Researcher: The target is a DNA polymerase beta palm domain-containing protein from Fusobacteriaceae.

Target sequence: MRFSYEFAMEEYKKVEKYLEKHGYSCEVSGSLRRKMEDVGDIDIVVGNQEVRLESKENLEEVEREILELVSKYDKVERRINHYEFLLKSGISIHMIPEISKHFNYTLWHSTGPKLHVKLIEKIYREKGMEIDVENTAEKKIYENIGLEYLEPEKRWKLKT

Starting minibinder: MDDDEDFMDLEEFLEMMRELMEYFKEKGMLSPEFMRELFADLYEEYLEDVRRRRRRRFRRFYFR

Predicted structure:
Amino acid sequence: MRFSYEFAMEEYKKVEKYLEKHGYSCEVSGSLRRKMEDVGDIDIVVGNQEVRLESKENLEEVEREILELVSKYDKVERRINHYEFLLKSGISIHMIPEISKHFNYTLWHSTGPKLHVKLIEKIYREKGMEIDVENTAEKKIYENIGLEYLEPEKRWKLKT
Amino acid sequence: MDDDEDFMDLEEFLEMMRELMEYFKEKGMLSPEFMRELFADLYEEYLEDVRRRRRRRFRRFYFR
Repeated sequence: MRFSYEFAMEEYKKVEKYLEKHGYSCEVSGSLRRKMEDVGDIDIVVGNQEVRLESKENLEEVEREILELVSKYDKVERRINHYEFLLKSGISIHMIPEISKHFNYTLWHSTGPKLHVKLIEKIYREKGMEIDVENTAEKKIYENIGLEYLEPEKRWKLKT
Repeated sequence: MDDDEDFMDLEEFLEMMRELMEYFKEKGMLSPEFMRELFADLYEEYLEDVRRRRRRRFRRFYFR
């Protein structure tokens, strides 16, 4: 089932508010972040607020805490699977828990589209490099291989 | 869950590959081996997207 961009963004903002109230930071990802006219669900990268973060985070613990918190959100109709929850509004959310040092990389990778991610990874391999998954701003992923940053909505075209 | 990728028809995929060739040529990164491997990898992902779309349309058609 497909939902309009506007509907999905309104539902995302409610989830964001709930998560932020409980001390988490989140960003929309996937096709919604790419500003597609319609989407199938809402992808959400979520982690601890950066100011409180140290290299001591354990992903399993962060994931458990976040998913338990989402399971208690009063607008959840039911849990579809480990990471997915159906909202009472009819759209589902896909939670992508992440530790703070990997947050930007995971946001980039999950934003897609898959062909774009594959292209960037191939360029890194051709240059004998690896994407720095820690402490890397999304913009640096592009700059490190000599490319200009691409806004999420433009990531299937290199020239723009 | 959203679809894995935005659908791209074959013409759009080939135009993307043409743009990539010009880009890599301009950057001095164009080699026959690199382009062959890039095309093979991206074309396989393209075919996977086509197959997923075909399965999605099949389910929608038979399970309305």

Modeller: All structures and outcomes here are computed predictions, untested by experiment.

Researcher: The first candidate makes E19N in the binder's first helix. What happens?

Modeller: The starting design cannot be placed reliably on the target, so Glu19 has no assignable partners. The substitution scores level with it. Placement is still uncertain, and the start remains the parent.

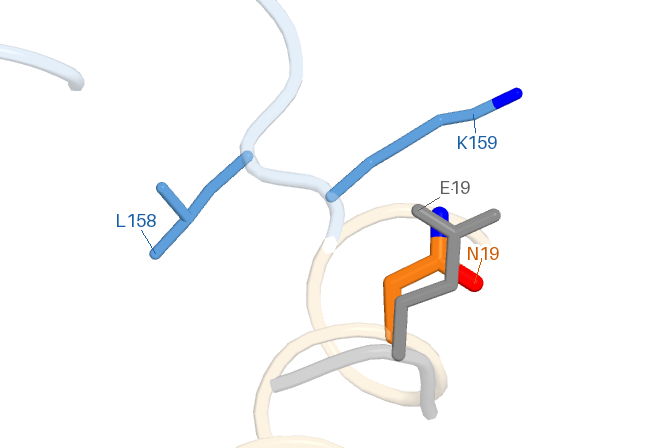
E19N near target Leu158 and Lys159, with the old side chain gray, the new one orange and target residues blue. Here and below, any dashes link polar atoms that lie close in one sampled model; the text follows the consensus of the predictions, so the two can differ.

Researcher: What about E19N together with E5D in the N-terminal loop and Y46W in the second helix?

Modeller: Again, the old residues have no defined contacts. This candidate scores above the start and becomes the parent. Asp5 forms a salt bridge with target Arg2 and a hydrogen bond with target Ser31, despite the like charge of target Asp41 nearby. Asn19 hydrogen-bonds to the target's Lys157 backbone, and Trp46 rests against target Leu115. Asn19 was insufficient alone, but the credit cannot be divided further.

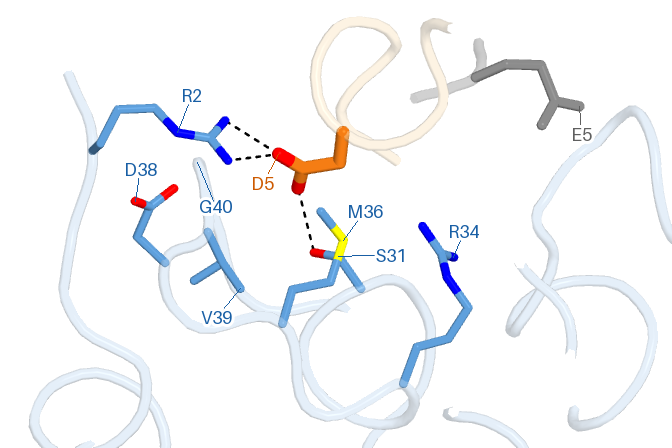
E5D near target Arg2, Ser31 and Arg34, with the two binders superimposed.

Researcher: Next come D5A, F7Y, M8R and E45K.

Modeller: Asp5 holds target Arg2 and Ser31, while Phe7 grazes target Trp156. Met8 lies against target Leu115 and Trp156, and Glu45 against target Leu115 and Lys118. The set is predicted to be severely damaging, and the binder no longer has a reliable placement. Removing a salt bridge and adding positive charges beside a lysine-rich surface could both contribute.

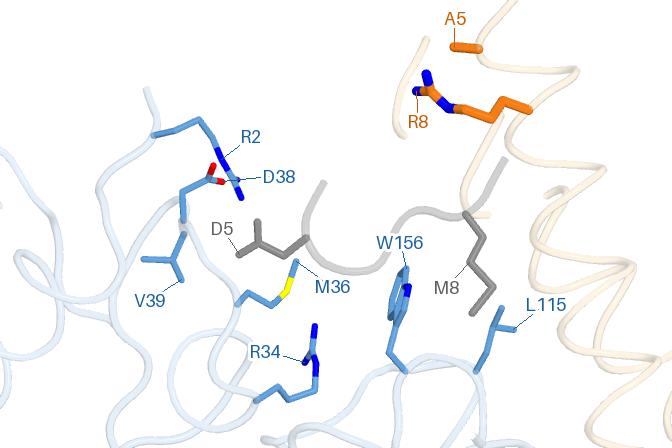
D5A and M8R overlaid on the parent's pose, near target Arg2, Leu115 and Trp156.

Researcher: And L42R alone, in the second helix?

Modeller: Leu42 sits against Leu115 and Lys118 on a target helix. The candidate is expected to be a weaker binder. Its position becomes uncertain, plausibly because arginine brings charge into a nonpolar contact beside a lysine.

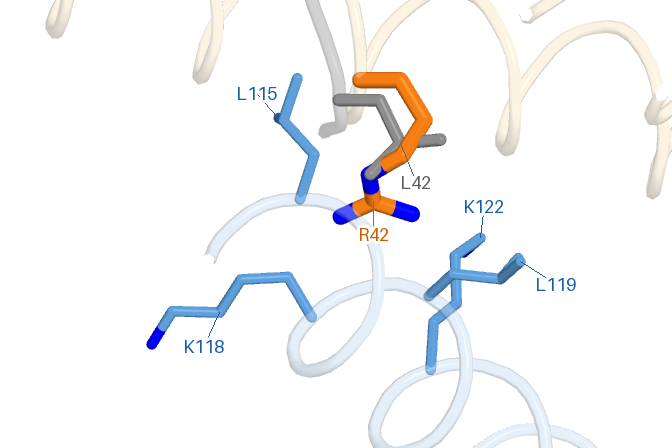
L42R beside target Leu115, Lys118, Leu119 and Lys122.

Researcher: How do D2N and D41E fare?

Modeller: Binder Asp2 pairs with target Arg2, and binder Asp41, in the second helix, with target Lys122 and Arg125. Together the substitutions are predicted to be advantageous, and both carry forward. Asn2 trades its salt bridge for contact with target Gly40, while Glu41 keeps both charge pairs. Glutamate's longer reach may suit them, though neither change is isolated.

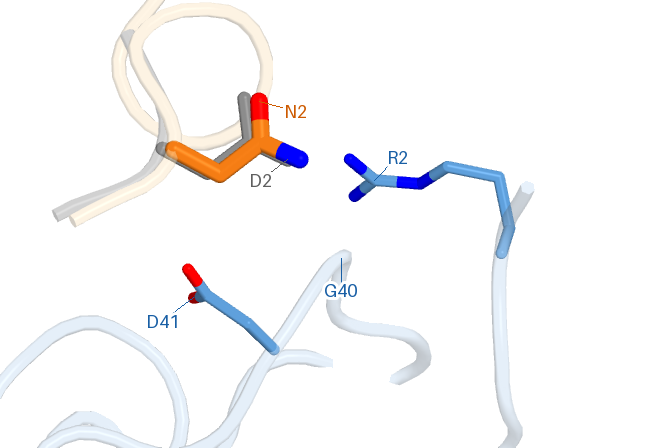
D2N beside target Arg2, Gly40 and Asp41.

Researcher: What does E26M do in the first helix?

Modeller: Glu26 has no lasting contact with the target. Methionine is predicted to be tolerated, without gain, so the parent stays. It finds no steady partner either, which probably explains the indifference.

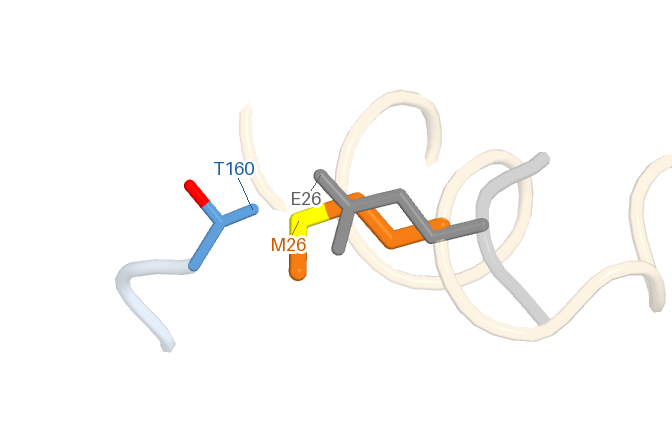
E26M with target Thr160.

Researcher: And D5M, back in the loop?

Modeller: Besides engaging target Arg2 and Ser31, Asp5 now touches target Val39 and hydrogen-bonds to the target's Gly40 backbone. The candidate is predicted to bind more weakly. No dependable pose emerges, suggesting that a nonpolar chain cannot replace this polar network.

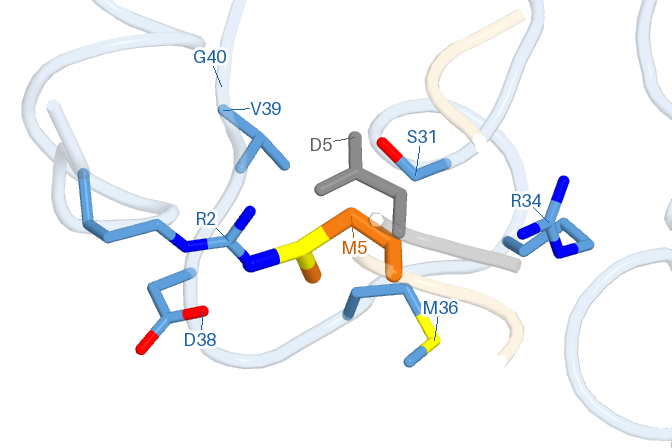
D5M among target Arg2, Ser31, Val39 and Gly40.

Researcher: The next candidate combines M1G, M16F, M29E and L30F.

Modeller: Met1 touches target Ser110, and its backbone bonds to target Asp43 and His94. Met16 meets target Leu115. In the loop between the binder's helices, Met29 brushes target Ile123 and Lys127, while Leu30 has no regular partner. The combination scores above the parent and replaces it.

Gly1 keeps the bond to target Asp43, and Phe16 spans target Leu115, Lys157 and Leu158. Glu29 forms a salt bridge with target Lys127, and Phe30 covers target Ile123, Glu126 and Lys127. Binder Asp6 loses contact with target Trp156, but the broader packing and new charge pair probably outweigh that.

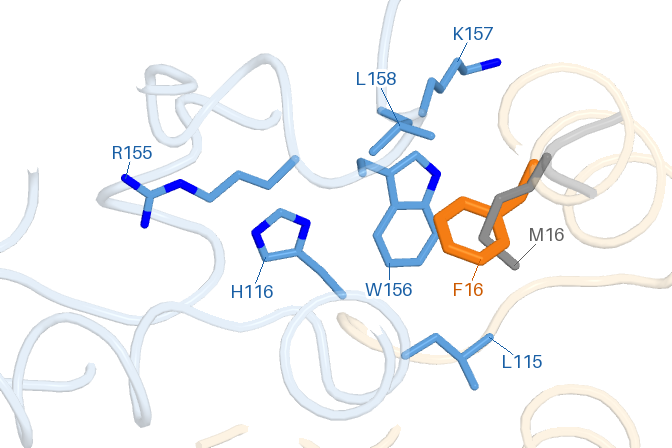
M16F near target Leu115, Lys157 and Leu158.

Researcher: What about L20F, Y23L and E45D?

Modeller: In the first helix, Leu20 contacts target Leu119 and Leu158, and Tyr23 target Leu147. Glu45 still lies against target Leu115 and Lys118. This candidate is predicted to bind more tightly and becomes the parent.

Phe20 reaches target His116, Leu119, Leu150 and Arg155, Leu23 makes no stable contact, and Asp45 gains a salt bridge with target Lys122. Elsewhere, binder Asp3 and Asp6 engage target Lys114, while binder Glu37 loses its pairing with target Lys122. With so much shifting, no single substitution can claim the gain.

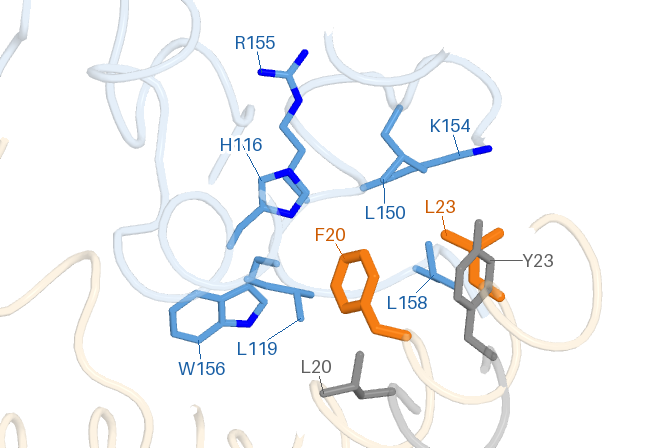
L20F and Y23L with target His116, Leu119, Leu150 and Arg155.

Researcher: Then F20A, on its own?

Modeller: That removes the ring lying against target His116, Leu119, Leu150 and Arg155. The result is expected to be a stronger binder, and alanine is kept. Ala20 only skims target Leu119 and Leu158, but binder Phe16 picks up target Leu158, and binder Glu15 target Lys157. Other contacts disappear, including the salt bridge from binder Lys27 to target Glu148. The contacts give no clear explanation; perhaps a small residue lets the helix settle better.

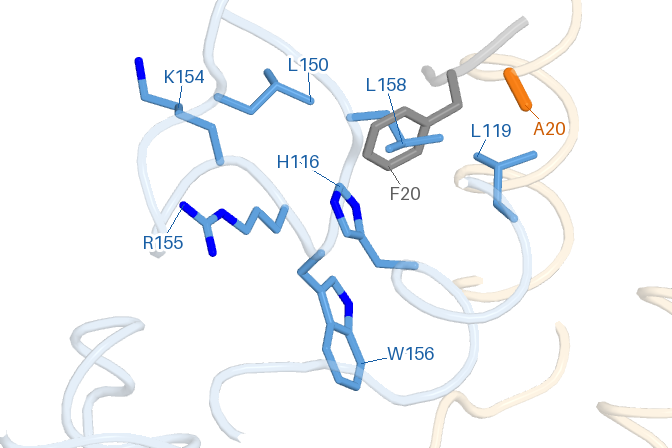
F20A facing target His116, Leu119, Arg155 and Leu158.

Researcher: How does L42M compare?

Modeller: In this parent, Leu42 touches target Leu119 and Lys122. Methionine is predicted to be advantageous and carries forward. It keeps both partners and adds target Leu115 and Lys118, while binder Ala20 and Phe34 settle against target Leu119 and Ile123, respectively. A flexible, uncharged chain seems to fit among these leucines and lysine stems in a way arginine cannot.

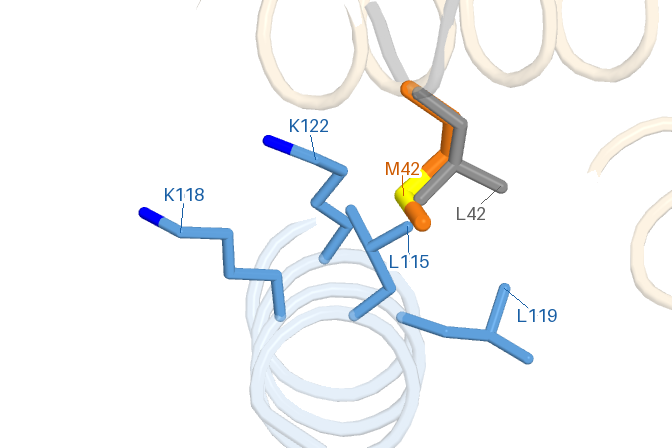
L42M among target Leu115, Lys118, Leu119 and Lys122.

Researcher: What follows from L23P, K27R, D49E and R52L?

Modeller: Leu23 now contacts target Leu147, and Lys27 bonds to the target's Gly146 backbone. Asp49 pairs with target Lys114, which also lies near the like-charged binder Arg52. The candidate scores below the parent. Arg27 keeps the backbone bond and Leu52 removes the repulsion, but Pro23 loses its packing and Glu49 its salt bridge. Proline may also distort the first helix.

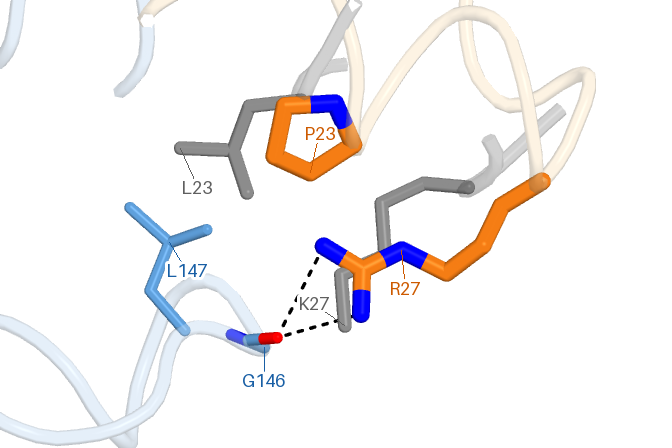
K27R and L23P beside target Gly146 and Leu147.

Researcher: And G1K, at the binder's tip?

Modeller: Gly1 bonds through its backbone to target Asp43 and His94. Lysine scores about the same, leaving the parent unchanged. Its backbone bonds to target Glu84 instead, and it leans on target His94, apparently an even exchange.

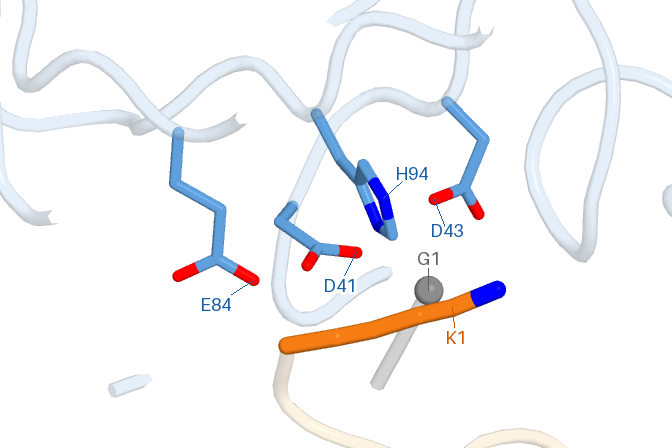
G1K near target Asp43, Glu84 and His94, with the two binders superimposed.

Researcher: What about D5S, F16H and F24H together?

Modeller: Asp5 holds its network around target Arg2 and Ser31. Phe16 covers target Leu115, His116, Leu119 and Leu158, and Phe24 covers target Leu119, Ile123 and Leu147. This candidate is predicted to bind far more weakly.

Ser5 retains only a bond from its backbone to target Arg34. His16 gains a hydrogen bond to the target's Trp156 backbone, but neither histidine touches target Leu115, Leu119 or Leu147. The lost charge pair and the more polar rings on a hydrophobic patch probably both matter.

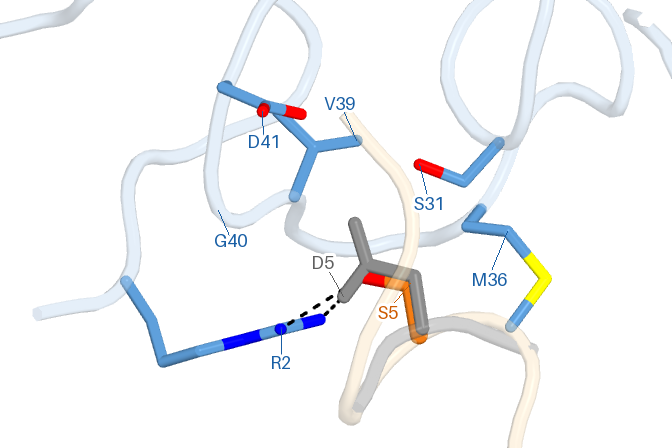
D5S near target Arg2, Ser31, Gly40 and Asp41.

Researcher: What happens with D3E?

Modeller: Asp3, in the binder's opening loop, now makes only glancing contact with target Lys114. The substitution is predicted to be tolerated but brings no advantage, so it is not kept. Glu3 has no consistent partner, suggesting that this position contributes little.

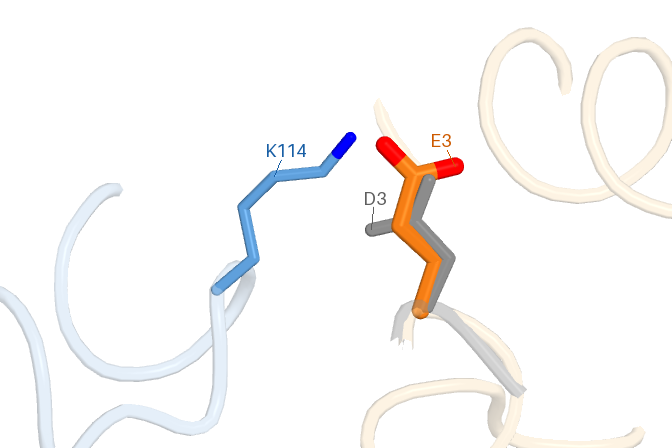
D3E with target Lys114.

Researcher: And M8S, in the same loop?

Modeller: Met8 rests on target Leu115 and Trp156. Serine scores far below the parent. Ser8 makes no lasting contact, and although binder Phe7 moves onto that patch, the loop loses other interactions, including the hydrogen bond from Asp5 to target Ser31. Methionine probably anchors the loop in position.

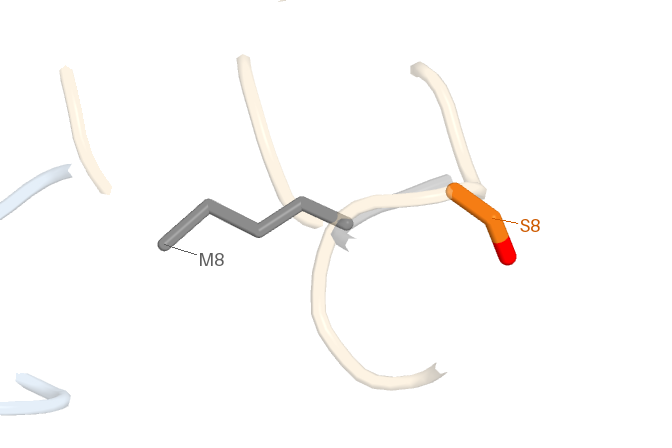
M8S, with the two binders superimposed.

Researcher: Which design is best overall?

Modeller: The one produced by L42M, which scores far above the start and has a confidently predicted interface.

Final sequence: GNDDDDFMDLEEFLEFMRNAMELFKEKGEFSPEFMRELFAEMYEDWLEDVRRRRRRRFRRFYFR

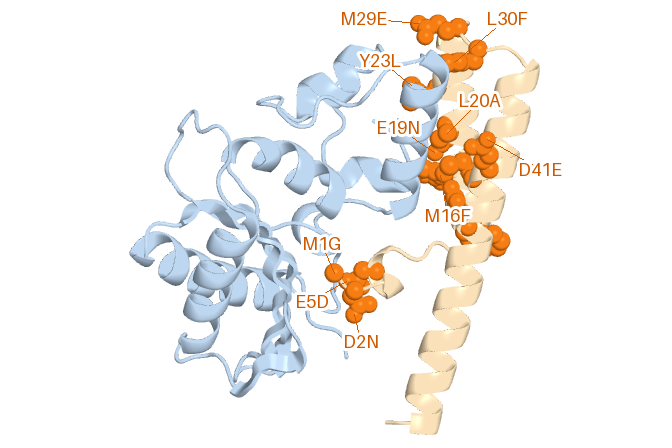
The final complex, with the target pale blue, the binder pale orange and side chains that differ from the start as orange spheres.

Researcher: What does this target want from a binder?

Modeller: The predictions favor a loop held by two kinds of side chain: aspartate at binder position 5, facing target Arg2 and Ser31, and a hydrophobic methionine at 8, against target Leu115 and Trp156. Along the helices, they prefer alanine to phenylalanine at 20, and methionine to leucine or arginine at 42. Single substitutions support each of these choices.

Grouped substitutions suggest, less directly, phenylalanines at binder positions 16, 24 and 30 to cover the target's surface around Leu115, Leu119 and Ile123. They also point to acidic residues at 29, 41, 45 and 49 to meet target Lys127, Arg125, Lys122 and Lys114. Binder positions 1, 3 and 26 tolerate the single changes tried.

The predictions argue against removing the carboxylate at 5, making 8 small and polar, or placing positive charge at 42. More tentatively, they disfavor histidines on the hydrophobic face and proline within the first helix.